# A minibinder against a Pontibacillus litoralis peptidase

The binder covers an exposed strand of a peptidase from Pontibacillus litoralis, together with the neighbouring loops and a histidine-bearing helix. All structures and outcomes here are model predictions, and experiments might show something different.

Target sequence, possibly a single domain of the enzyme: MYLALSTILVFSSFQTADAYVREGWKFYSKNMTYKWGNRLDDCSSCTIKTGWINSTSAWKNSNGMNLYYHKNSVNILNSWSEKSSTYYGRMTTTYNKTTKIVTKLKGEINAGNTNITKRNVAKSTAVHEWGHAMGIGHNSGNSIMNSNRNRTKVHNPTTDDKPC

Starting binder, 81 residues: DIVIVITFSGPEDAKKQLKEMLKAIKRNEDPRLWLRKYEYEKKDDKRRIEIYISFPDESVEIIVIFEIDISKEELEELLKQ

Predicted starting complex, target first:
């Protein structure tokens, strides 16, 4: 028996590589919960927490996805601090290999990134990481999923940033 | 059967993380993790590197995705080290 990695690559990457990157999983529902990780649980108004909160409104306004807090959620929104790094965020998406349905998320924003100084940058990062969780591939141009976007100006999804 | 996908975001920033991860895998710092395969895709000036890591029982796959500004030549140099 061979590992499924090569099979997944062959089937999905050729079809999704032309104009965007598509991840091939999906949420079970448009109603998804989250809870705060240990670095955000204690802050009431820190920039990254506010960025995460504003990102949920941005996605609801864009595609109706209801991303809301629940204390018992398995999905975690958090931060970490790595001052020597310039990357902005990361999304860890766990999904069932057979059903392709997401079972666990961990979204993280780098509080040590010297370029994250404003709520719009934190929001732009959070919206982008939610896009990864939703399985949205990268697009060129003025898109939230463009990794080289101006994060002070692009901080909301566009009509092209919808889940497939 | 579980797939875990870790996507690192940021232009130049993820390059350092990619280098450190590749070194750790090659030095076998976690004997349960090893590089099976990677793919490099350049499309519309977006660069995506997928690194596939397997556990022996095949119940877990880890896919690490780097969205970075790195040339194919630079990546191949890192992988040869």
């Amino acid at each position: 028996m061979y590992l499924a990695l090569s099979t997944i690559l062959v089937f999905s990457s050729f079809q999704t590589a032309d104009a965007y990157v598509r991840e091939g999983w999906k949420f079970y529902s448009k109603n998804m919960t989250y809870k705060w990780g240990n670095r955000l649980d204690d802050c009431s108004s820190c920039t990254i927490k506010t960025g995460w909160i504003n990102s949920t409104s941005a996605w609801k306004n864009s595609n109706g996805m209801n991303l809301y807090y629940h204390k018992n959620s398995v999905n975690i929104l958090n931060s970490w601090s790595e001052k020597s790094s310039t990357y902005y965020g990361r999304m860890t998406t766990t999904y069932n290999k057979t059903t392709k349905i997401v079972t666990k998320l961990k979204g993280e924003i780098n509080a040590g990134n010297t370029n994250i100084t404003k709520r719009n940058v934190a929001k732009s990062t959070a919206v982008h990481e939610w896009g990864h969780a939703m399985g949205i591939g990268h697009n060129s141009g003025n898109s939230i999923m463009n990794s080289n976007r101006n994060r002070t100006k692009v901080h909301n999804p566009t009509t092209d940033d919808k889940p497939c | 059967d579980i797939v875990i996908v870790i996507t690192f975001s940021g232009p130049e920033d993820a390059k350092k993380q990619l280098k450190e991860m590749l070194k750790a895998i090659k030095r076998n710092e976690d004997p349960r993790l090893w590089l099976r395969k990677y793919e490099y895709e350049k499309k519309d000036d977006k660069r995506r590197i997928e690194i596939y890591i397997s556990f022996p029982d095949e119940s877990v796959e880890i896919i690490v995705i780097f969205e970075i500004d790195i040339s194919k030549e630079e990546l191949e140099e890192l992988l040869k080290q």

The binder's first strand pairs, backbone to backbone, with the target stretch from Tyr88 to Lys97. Each variant is made from the best design so far, the incumbent, and compared with it. All replacements are in the binder.

## The edges of the interface

The first variant, p.Glu39Asp + p.Glu41Trp + p.Lys43Arg, changes second-strand residues that have no lasting contact with the target. It is predicted to be tolerated, and the incumbent stays. In a shifted pose, Arg43 rests against target Val21 and Trp41 grazes it. Binder Asp44 gains a hydrogen bond to target Ser140, while binder Glu67 loses those to target His128 and His132, so gains and losses may cancel.

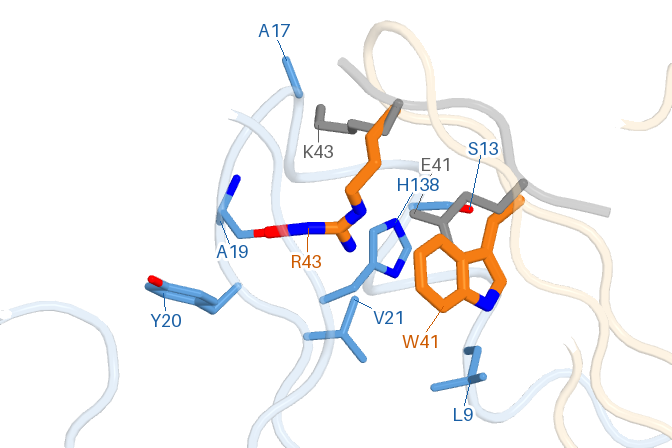
The site of p.Lys43Arg + p.Glu41Trp, with old side chains gray, new ones orange, and target residues including Tyr20 and Val21 blue. Each close-up shows one of several predicted models, with close polar atoms joined by dashes; the discussion ignores those that don't recur across predictions.

In p.Arg48Ile, the binder gives up an arginine that forms a salt bridge with target Glu23. The prediction is about level, and the replacement is not kept. The binder moves and Ile48 lies against target His138, which suggests that the bridge is dispensable or that packing makes up for it.

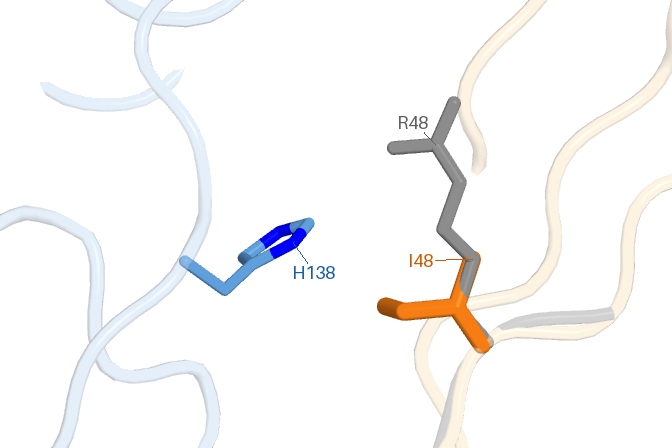
The replacement p.Arg48Ile beside target His138, with the old binder laid onto the new pose.

The same bridge is involved in p.Asp13Lys + p.Arg48Gly + p.Tyr52His. Binder Asp13 touches and hydrogen-bonds to target Thr86, whereas Tyr52 has no regular partner. This variant comes out neither ahead nor behind in the prediction, leaving the incumbent in place. The pose shifts, Lys13 only brushes Thr86, and Gly48 and His52 make no stable contact. Neither original polar interaction seems essential.

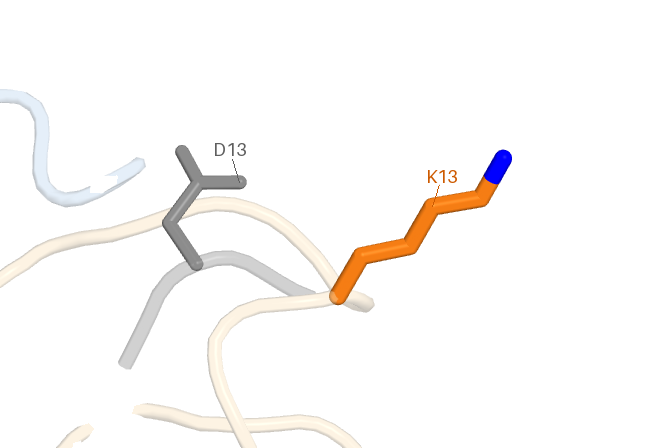
The replacement p.Asp13Lys, with the old binder laid onto the new pose and no target residue near enough to draw.

## The paired strand and the scaffold behind it

The variant p.Asp1Gln + p.Val3Glu + p.Ile6Leu + p.Glu41Ser reaches into the first strand. Binder Asp1 and Val3 pair with the backbone of target Lys97 and Tyr95 respectively, Ile6 leans on target Thr92, and Glu41 is free of the target. The result is a predicted loss, and the variant is dropped. No reliable pose emerges. A charge where valine met Tyr95 may be unfavourable, but the replacements cannot be judged separately.

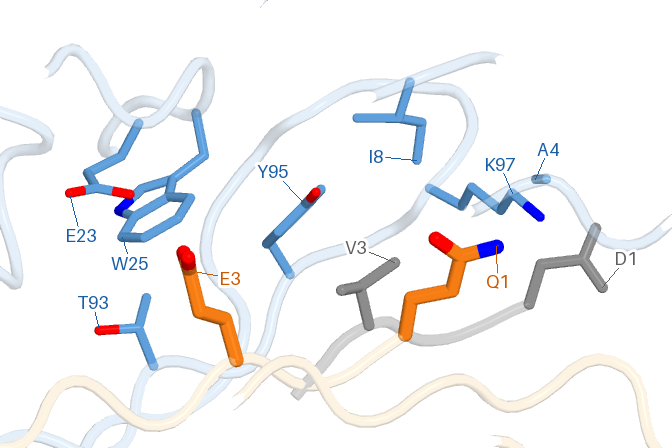
The replacements p.Val3Glu + p.Asp1Gln, laid onto the earlier pose near target Tyr95 and Lys97.

Neither residue changed in p.Leu33Val + p.Arg36Lys, one in a loop and one in the second strand, keeps contact with the target. The pair comes out ahead in the prediction and becomes the incumbent. The new side chains find no steady partner either, the pose shifts, and binder Glu67 loses its hydrogen bonds to target His128 and His132. The contacts do not explain this gain.

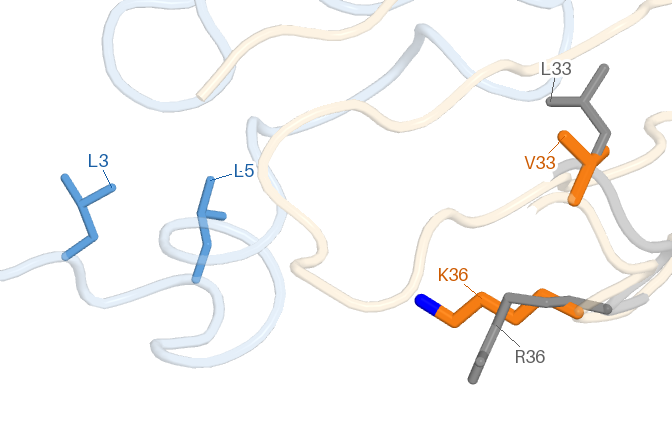
The replacements p.Leu33Val + p.Arg36Lys, with target Leu3 and Leu5.

On its own, p.Val3Pro replaces the valine that pairs with target Tyr95 and nestles against both it and Lys97. It is predicted to be severely damaging and is discarded. The binder can no longer be placed with confidence. Proline lacks an amide hydrogen and restricts the backbone, which may upset strand pairing that this particular incumbent depends on.

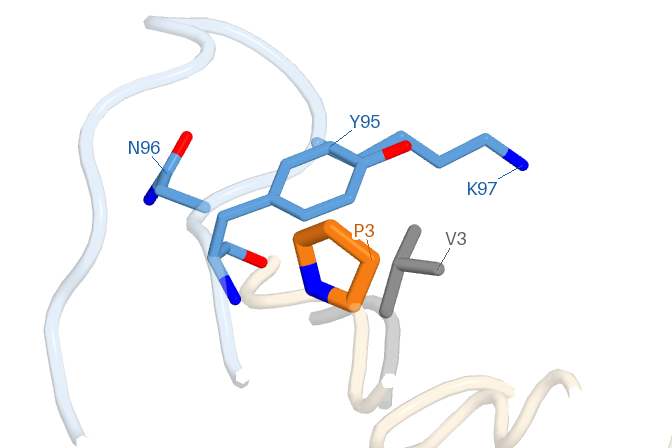
The replacement p.Val3Pro, laid onto the earlier pose beside target Tyr95, Asn96 and Lys97.

## The pocket by the target helix and its flanks

In p.Ser9Asp + p.Asn28Ser + p.Asp30Gly, only Ser9 starts at the interface. It ends the first strand, pairing with target Tyr88 and Gly89 and hydrogen-bonding to His128 and Glu129. A large predicted gain follows, and all three replacements are carried forward.

Asp9 keeps the pairing and forms salt bridges with target Arg149 and Arg151. Nearby, the backbone of binder Phe8 gains hydrogen bonds to target His128 and His132, and binder Thr7 gains one to the backbone of target Met91. Ser28 in the helix and Gly30 in a loop remain unengaged. The arginines plausibly reward the new carboxylate enough to outweigh its closeness to target Glu129, although no variant isolates it.

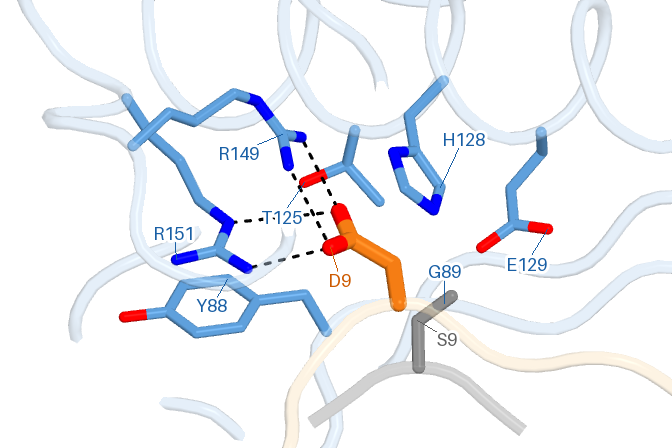
The replacement p.Ser9Asp among target Tyr88, His128, Glu129, Arg149 and Arg151.

On the binder's helix, p.Glu20His removes an acid lying near the like charge of target Glu82. The change is predicted to be neutral and is not adopted. His20 has no persistent contact, so any repulsion it relieves is probably minor.

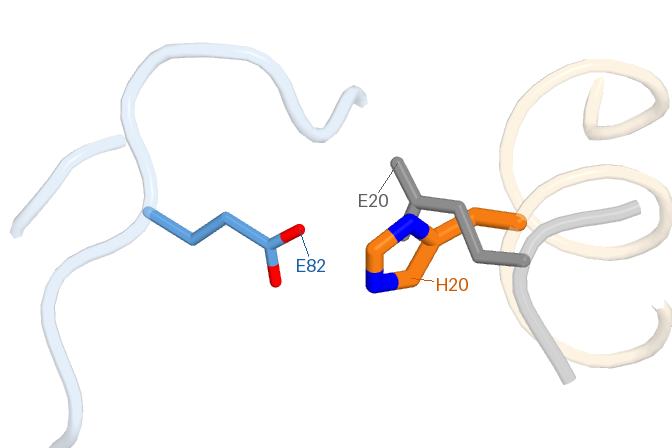
The replacement p.Glu20His, with target Glu82.

The third-strand replacement p.Lys46Tyr takes away a lysine that hydrogen-bonds to target Ser147 and Asn148 in the incumbent. It is predicted to be tolerated, without displacing that design. Tyrosine skims target His138 and Asn139, and binder Glu67 loses a hydrogen bond to His138. These polar contacts appear to contribute little on balance.

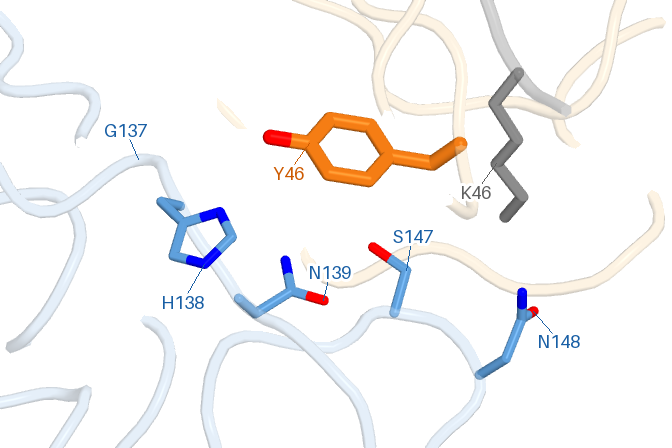
The replacement p.Lys46Tyr near target His138, Asn139, Ser147 and Asn148.

## The paired strand and its adjoining loop

Both ends of the first strand change in p.Val3Met + p.Asp9Trp. Val3 sits on target Tyr95 and Lys97, while Asp9 bridges to the target arginines. The variant comes out far behind in the prediction and is set aside. It has no dependable pose. Tryptophan removes the charge and may be too bulky for this polar pocket, though methionine could share the blame.

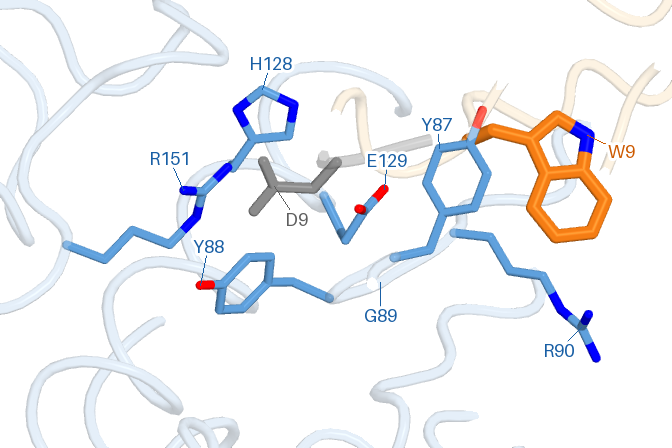
The replacement p.Asp9Trp, laid onto the earlier pose among target Tyr88, His128, Glu129 and Arg151.

Next is p.Val3Pro + p.Thr7Glu + p.Gly10Met + p.Arg48Leu. Val3 pairs with target Tyr95, Thr7 bonds to target Met91 and touches His132, Gly10 lightly meets target Tyr87, Tyr88 and Arg151, and Arg48 bridges to target Glu23. The predicted loss is large, so the incumbent stands.

In a shifted pose, Pro3 still packs but loses its backbone bond, and binder Asp1 lets go of target Lys97. Glu7 retains the Met91 pairing, Met10 reaches target Thr86 and Tyr87, and Leu48 has no partner. Binder Phe8 also loses its bond to target His128. Fraying at the start of the strand is a possible cause, which new contacts around the loop apparently fail to offset.

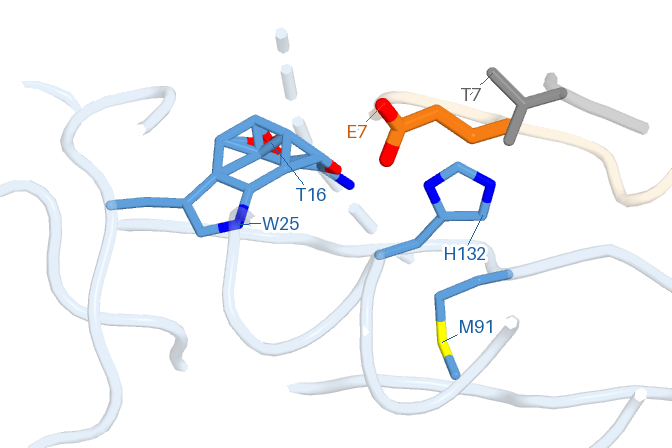
The replacement p.Thr7Glu near target Trp25, Met91 and His132.

The combination p.Val3Leu + p.Phe8Ile + p.Arg48His alters the valine on target Tyr95, the ring lying against target Tyr87 and Arg90, and the bridge to target Glu23. It is predicted to be highly damaging and goes no further. No trustworthy pose is available to explain why. Since other replacements of Arg48 are tolerated, suspicion falls on the strand, where leucine changes the shape and isoleucine lacks a broad aromatic face.

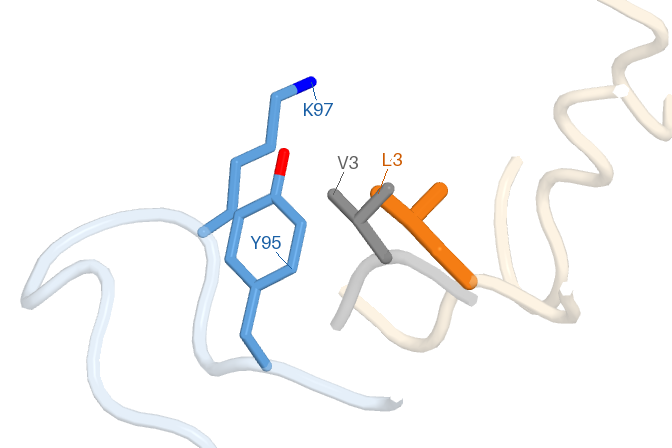
The replacement p.Val3Leu, laid onto the earlier pose beside target Tyr95 and Lys97.

In p.Thr7Glu + p.Glu12Pro + p.Trp34Tyr + p.Glu50Asp, the outgoing Thr7 contacts target Met91 and His132, and Glu12 rests on target Thr86. The other two residues have no stable contact. This set is predicted to be advantageous and becomes the incumbent. Glu7 keeps the backbone pairing and adds a hydrogen bond to His132, despite lying near target Glu23. The other new residues stay unengaged, and binder Glu61 loses its salt bridge to target Lys97. The histidine bond, absent from the earlier Glu7 variant, may help, as may a loop stiffened by proline.

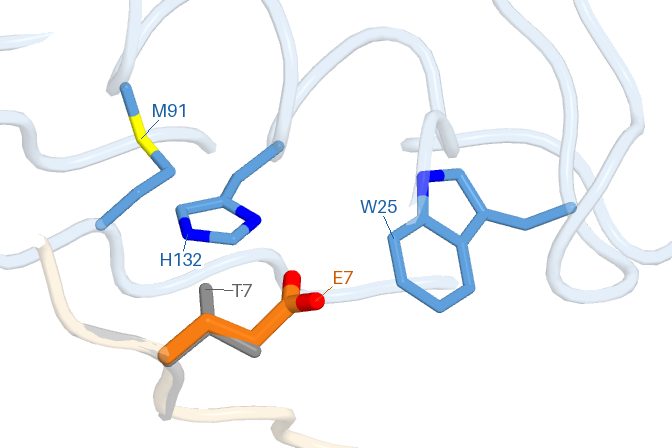
The replacement p.Thr7Glu, with target Trp25, Met91 and His132.

The single replacement p.Gly10Leu adds a side chain where the loop makes only glancing contact with target Tyr87, Ser147 and Arg151. It brings a predicted gain and is kept. Leu10 settles against target Thr86 and Tyr87. As the pose adjusts, binder Pro12 meets target Asn148, binder Glu20 approaches target Glu82, and binder Glu67 loses a bond to Ser147. Added nonpolar packing is the likely benefit. Methionine reaches the same patch in a losing variant, where its companions may mask any advantage.

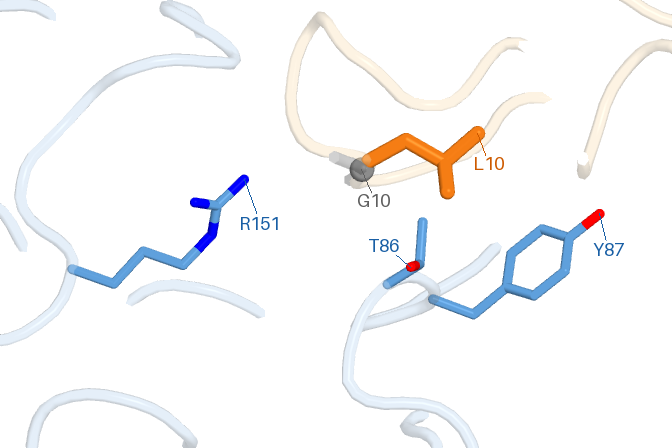
The replacement p.Gly10Leu beside target Thr86, Tyr87 and Arg151.

The variant p.Val3Pro + p.Gln17Asp changes the valine paired with target Tyr95 and a helix glutamine resting on target Thr86 and Tyr87. It is predicted to be tolerated, and the incumbent remains. Pro3 here keeps its packing and a backbone bond to Tyr95, presumably through its carbonyl. Asp17 hydrogen-bonds to Thr86, and binder Asp1 trades its pairing with target Lys97 for a salt bridge. Asp17, or the replacements already adopted, may compensate for a proline that is costly in an earlier setting.

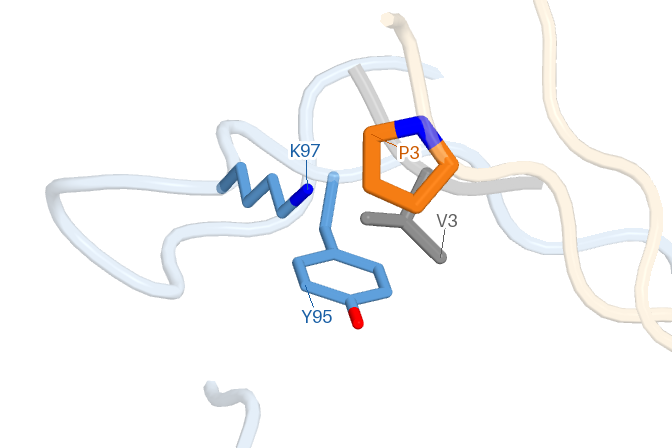
The replacement p.Val3Pro, with target Tyr95 and Lys97.

## The whole interface

The best design carries p.Thr7Glu + p.Ser9Asp + p.Gly10Leu + p.Glu12Pro + p.Asn28Ser + p.Asp30Gly + p.Leu33Val + p.Trp34Tyr + p.Arg36Lys + p.Glu50Asp. It comes out far ahead of the start in the prediction, with a confidently modelled interface.

Final sequence: DIVIVIEFDLPPDAKKQLKEMLKAIKRSEGPRVYLKKYEYEKKDDKRRIDIYISFPDESVEIIVIFEIDISKEELEELLKQ

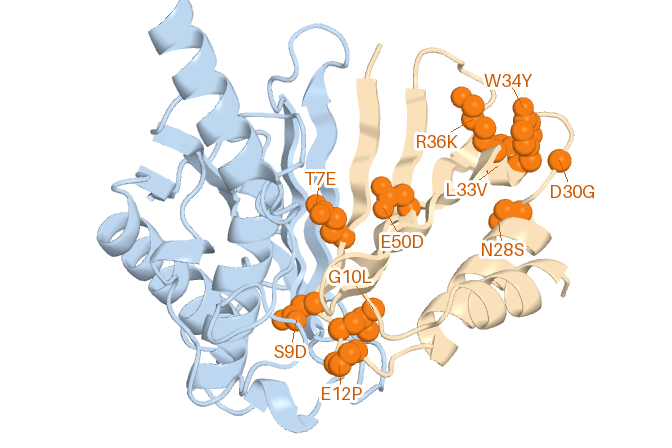
The final complex, with the target pale blue, the binder pale orange, and side chains that differ from the start as orange spheres.

The predictions favor a binder strand paired along target Tyr88 to Lys97. On the binder, they favor aspartate at position 9, facing target Arg149 and Arg151, and a nonpolar side chain such as leucine at position 10, against target Thr86 and Tyr87. Valine at 3, a hydrogen-bond acceptor at 7 for target His132, and an aromatic ring at 8 complete the pattern, although the evidence for positions 7 to 9 comes from combined replacements.

Binder positions 13, 20, 46 and 48 look permissive. The changes to avoid are those that risk the pairing: bulk at 9, loss of the ring at 8, and replacement of Val3, where proline is tolerated only in an interface reinforced elsewhere.